# Shaping a minibinder for a 2-hydroxyacid dehydrogenase

The target is a protein from Oceanospirillaceae that contains a D-isomer specific 2-hydroxyacid dehydrogenase catalytic domain. Its site spans a proline-rich loop, a helix and neighbouring strands, with charged residues on nearby loops.

Target sequence: MHQQTHIALSPTLPPEFAGPLAMLGHLTVACREVTNGTRVYACTAEDLVDENLISRLPSSLELIAIAGSETAHVDLEAARARGIKVSNIPLAARDTALSLKANIAAFIDRGFPLNGVRAPEQDNL

Starting binder sequence: HMSTGELEALERRLERRLAELFRAYEKLRNKYKKLYRSGLSEGEKMPTLERLKRQYQAVLNDMSEVRGQLAETQRRLAK

The 79-residue binder meets the site with two helices. The first lies against target P11 to E16, while the second crosses target L27 and V29 and reaches target R32. All structures and binding outcomes here come from computation, and none from measurement.

Each variant is built on the running best, initially the starting design, and compared with it. Residues belong to the binder unless labelled as the target's.

## The proline-rich loop and the strands

What comes of R to Q at position 29, Y to H at 32, L to A at 60 and S to N at 64?

Result: Predicted binding is much weaker, with no reliable placement of the binder. Beforehand, R29 hydrogen-bonds to the backbone of target T12 and pairs with target E46, Y32 rests on target P11, and L60 covers target L9 and L27. Lost charge and lost hydrophobic bulk may both contribute.

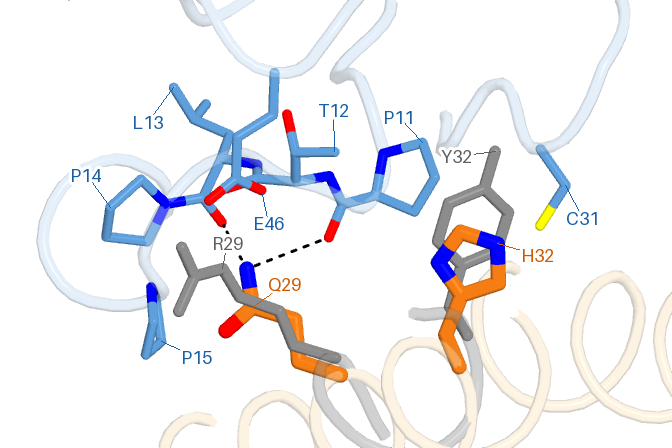
R to Q at position 29 and Y to H at 32, with old side chains gray, new ones orange, and target residues, including P11, T12 and E46, blue. Dashes in these pictures mark polar contacts in a single prediction; the text goes by what most predictions agree on, which may be fewer bonds.

How about E to W at position 26, R to N at 37 and Q to S at 57?

Result: This variant underperforms badly in silico and yields no trustworthy complex. Serine may be too short to keep Q57's hydrogen bond to the backbone of target L27, and tryptophan may crowd target P15.

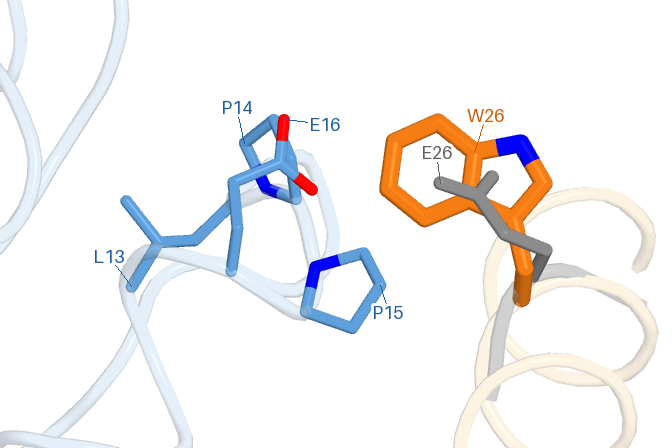
E to W at position 26, overlaid on the earlier pose beside target P15 and E16.

## The charged edge

What does M to A at position 46 do alone?

Result: The modelled interaction gets stronger, and this becomes the running best. M46 leans on target R32, which alanine only grazes. A long nonpolar side chain may suit that charged neighbour poorly, but the contacts do not readily explain the gain, since Y25 also loses its hold on target L13, P14 and A18.

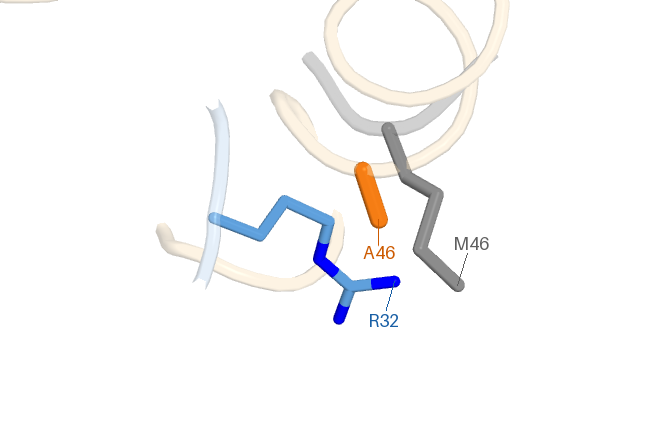
M to A at position 46 beside target R32.

What follows from K to H at position 33, A to W at 46, L to A at 49 and M to R at 63?

Result: Predicted binding is far weaker, and the binder's placement is uncertain. The mutations remove the lysine that pairs with target E46 and put a charge near nonpolar target P15 and A18. Either could hurt, as could the reshaping around target R32.

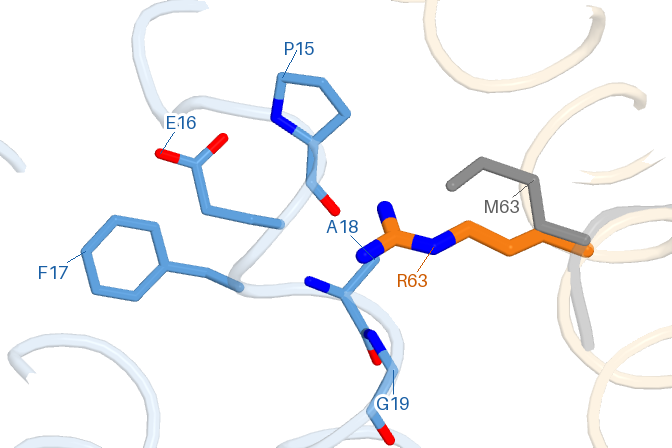
M to R at position 63, overlaid on the earlier pose near target P15 and A18.

## The central face and the target helix

How does the binder fare with E to R at position 26, R to W at 29, Y to A at 36 and L to V at 60?

Result: It underperforms by a wide margin in silico, without a dependable pose. Valine may fall short of target L9, L27 and T28, which L60 touches, though the other mutations could be responsible.

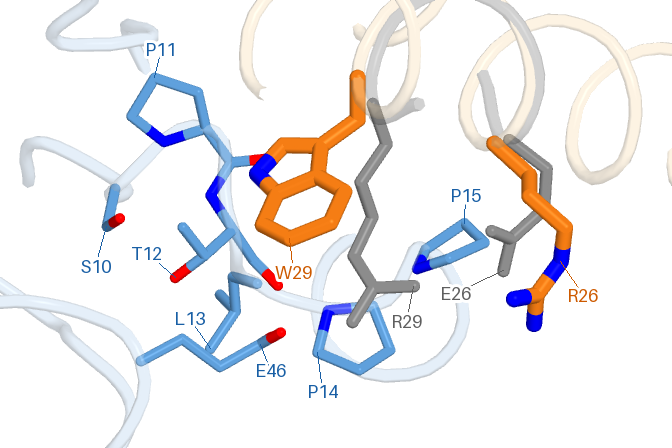
R to W at position 29 and E to R at 26, overlaid on the earlier pose near target T12, P15 and E46.

And with E to R at position 26, L to A at 60 and M to I at 63?

Result: The modelled interaction gets much weaker, leaving no clear binding arrangement. Replacing E26 should relieve repulsion from target E16, but any benefit is outweighed, perhaps by losing leucine's packing against the target strands.

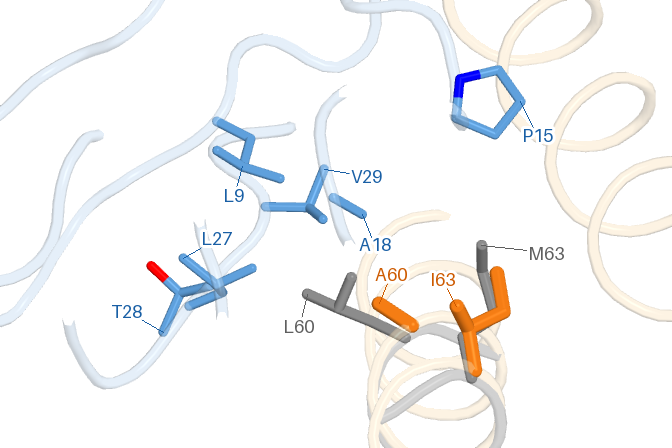
L to A at position 60 and M to I at 63, overlaid on the earlier pose near target L9, A18 and L27.

What happens with F to V at position 22, R to W at 29 and R to G at 67?

Result: Predicted binding is much stronger, and all three mutations enter the running best. W29 gives up the salt bridge to target E46 but keeps the backbone hydrogen bond to target T12 and lies against target P14 and P15. Aromatic rings pack well on prolines, a plausible source of the gain, although W29 also appears in an earlier losing combination.

V22 stays on target P15, and G67 drops arginine's contact with target G19. Elsewhere, Y25 regains its bond to target L13, and E26 no longer sits close to target E16. No mutation can be credited alone.

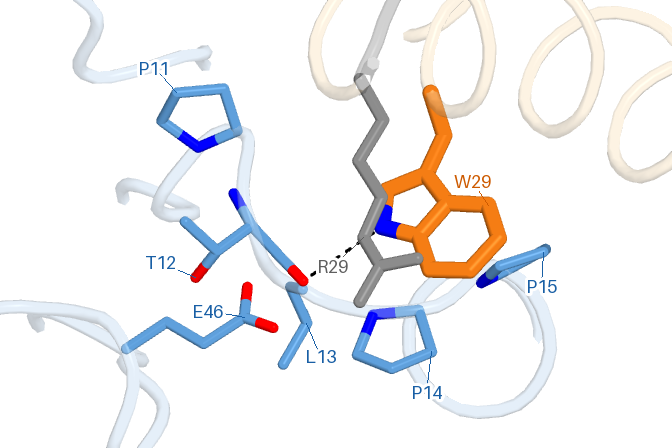
R to W at position 29 beside target T12, P14, P15 and E46.

What about E to I at position 26, A to F at 46, L to V at 60 and A to L at 71?

Result: The variant underperforms heavily in silico, and its pose is unreliable. It shortens L60, which now also reaches target V29, and enlarges the alanines facing target R32 and M23. A gap or crowding could each explain this.

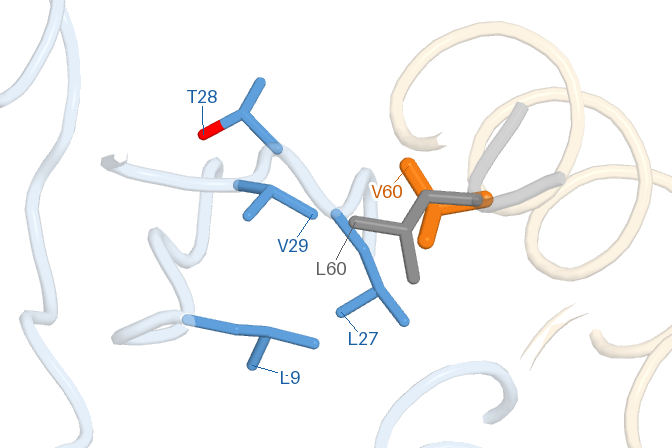
L to V at position 60 against target L9, L27, T28 and V29.

## Along the second binder helix

What is the effect of A to M at position 46 by itself?

Result: Predicted binding is weaker, so A46 stays. Methionine again rests on target R32, while Y25 and Y56 lose backbone hydrogen bonds to the target loop and W29 gains others. Both single mutations at this position point to a preference for alanine.

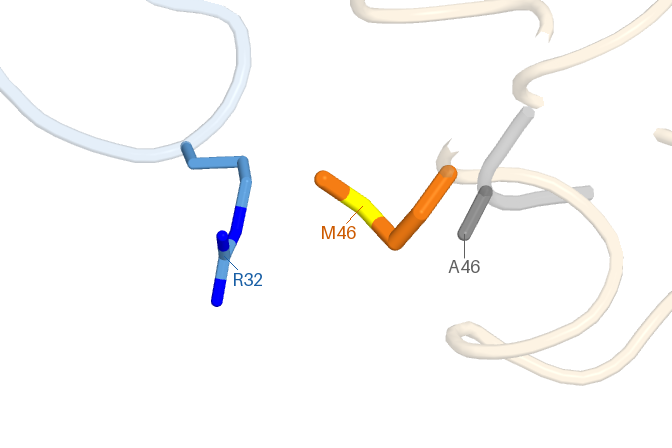
A to M at position 46 beside target R32.

How do A to Q at position 24, L to A at 60 and S to T at 64 play out?

Result: The modelled interaction gets far weaker. Position 24 has no lasting target contact, and T64 preserves the bond to the backbone of target L27. Suspicion therefore falls on A60, which only brushes target L27 and loses target L9, T28 and V29, although Y25 and W29 also lose hydrogen bonds.

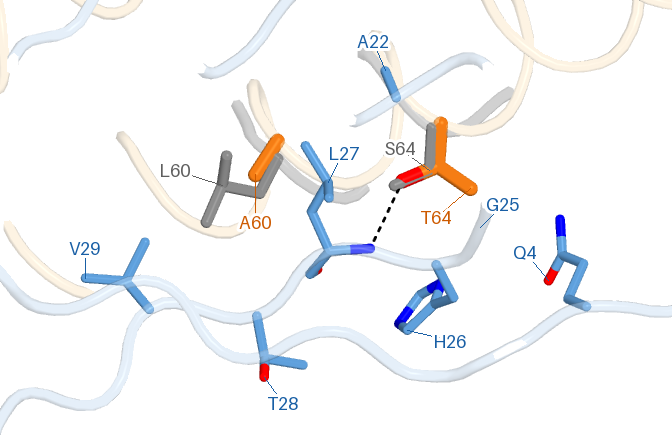
S to T at position 64 and L to A at 60 near target H26, L27 and V29.

What do L to G at position 18, L to F at 49 and L to A at 60 bring?

Result: Predicted binding is again much weaker. G18 loses touch with target G19, F49 only skims target C31 and R32, and A60 retains just target L27. Thinner hydrophobic packing is a likely cause.

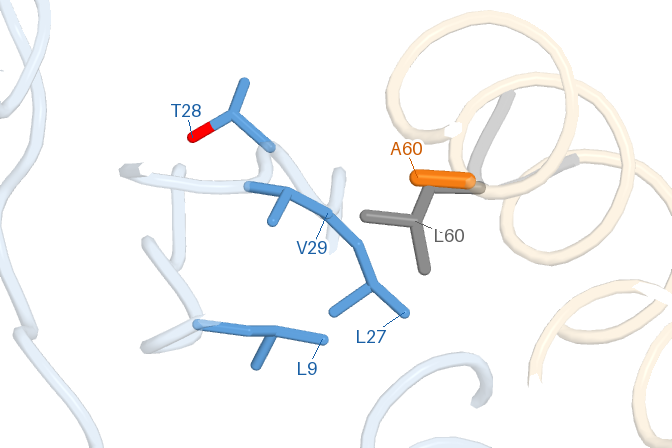
L to A at position 60 facing target L9, L27, T28 and V29.

## The loop-facing positions and their flanks

What comes of L to V at position 18, Y to A at 25, K to Y at 33 and M to F at 63?

Result: In silico, this variant underperforms severely, with no convincing complex. Alanine cannot reproduce Y25's bond to target L13 or its packing against target P15 and A18, and a rigid F63 may fit poorly beside target A18.

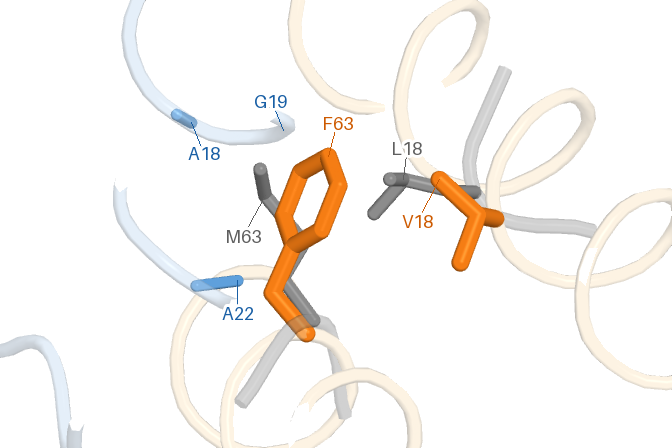
M to F at position 63 and L to V at 18 near target A18, G19 and A22.

What does K to M at position 33 do alone?

Result: Predicted binding is about unchanged, and the running best keeps K33. The salt bridge to target E46 disappears, and methionine finds no steady partner. That bridge seems dispensable, though new W29 contacts with target P11, V29 and C31 may compensate.

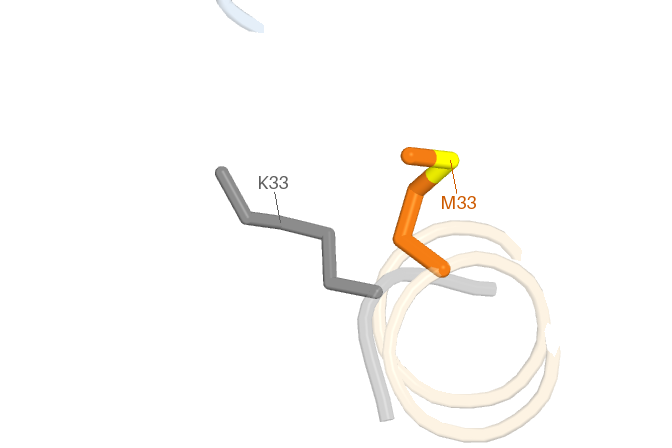
K to M at position 33, with the old binder overlaid on the new pose and no target residue near enough to draw.

How about W to L at position 29, K to N at 33, G to L at 67 and A to F at 71?

Result: The modelled interaction gets much weaker, and no pose is credible. Leucine lacks both the ring that covers target P14 and P15 and a side-chain hydrogen-bond donor. Added bulk at 67 and 71 may also crowd target M23.

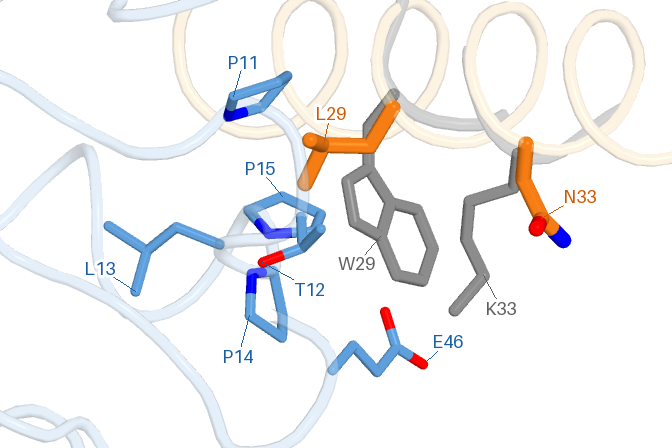
W to L at position 29 and K to N at 33, overlaid on the earlier pose near target T12, P14 and E46.

What happens with K to M at position 33, A to M at 46, K to A at 53 and Y to M at 56?

Result: This variant outperforms the running best in silico and replaces it. M33 reaches target T12, A53 still meets target C31, and M56 keeps target V29 while releasing target P11. W29 now bonds to the backbone of target P11 and L13 instead of T12. Since M33 alone is neutral and M46 alone unfavorable, the gain may come from positions 53 and 56 or from the combination.

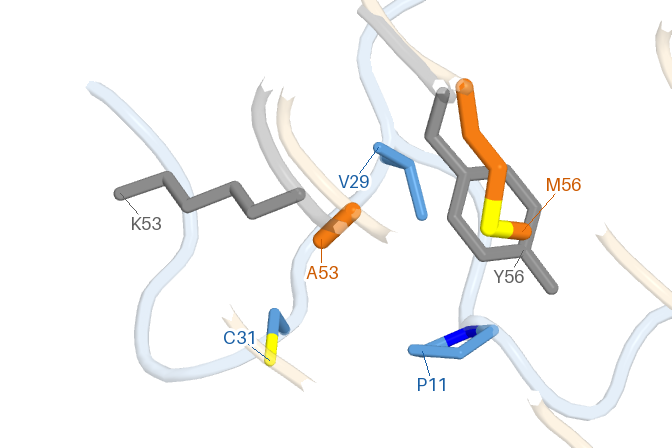
Y to M at position 56 and K to A at 53 near target P11, V29 and C31.

What follows from L to F at position 18, M to G at 46, S to M at 64 and E to K at 72?

Result: Predicted binding is weaker, so none is kept. M64 trades serine's backbone hydrogen bond to target L27 for nonpolar contacts, while M56 loses target V29 and L60 loses target L9. F18 only grazes target G19, and G46 and K72 make no steady contact. A looser fit along the strands may be the cause.

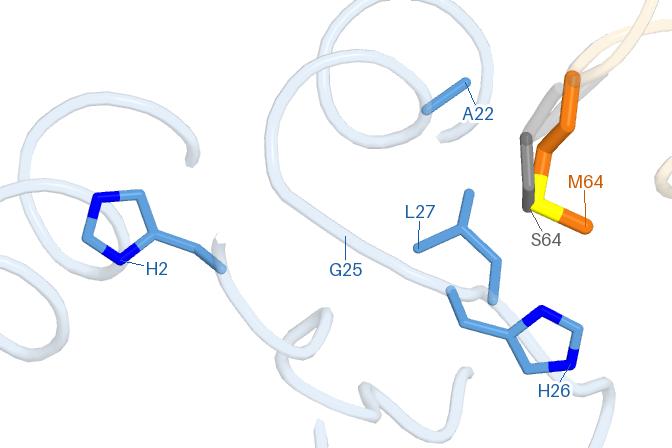
S to M at position 64 beside target A22, H26 and L27.

## The whole interface

The overall best differs from the start by V22, W29, M33, A53, M56 and G67. Its predicted binding is much stronger, and its interface is modelled with confidence.

Final binder sequence: HMSTGELEALERRLERRLAELVRAYEKLWNKYMKLYRSGLSEGEKMPTLERLARQMQAVLNDMSEVGGQLAETQRRLAK

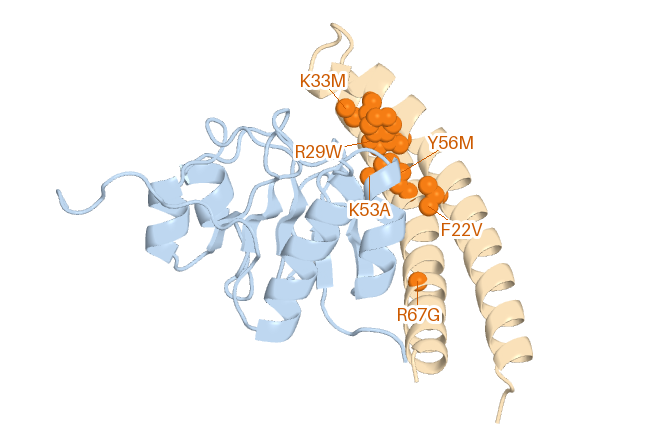
The final complex, with the target pale blue, the binder pale orange and side chains that differ from the start as orange spheres.

The predictions favor a largely nonpolar face supported by hydrogen bonds to the target backbone. Its apparent anchors are leucine at 60, over target L9 and L27 to V29, and tryptophan at 29, against the proline-rich loop with Y25 alongside. Polar Q57 and S64 bond to the target strand, and small residues at 67 and 71 seem to suit the area around target M23.

At the edge, R37 and E50 pair with target E46 and R32, while positive charge at 29, 33 and 53 appears unnecessary. Alanine is preferred at 46 when tested alone, although the best design carries methionine.

Above all, the predictions argue against shrinking L60: every variant that does so fares far worse, though each carries other mutations. More tentatively, they discourage removing the rings at 25 and 29 or the hydrogen-bonding side chains Q57 and S64.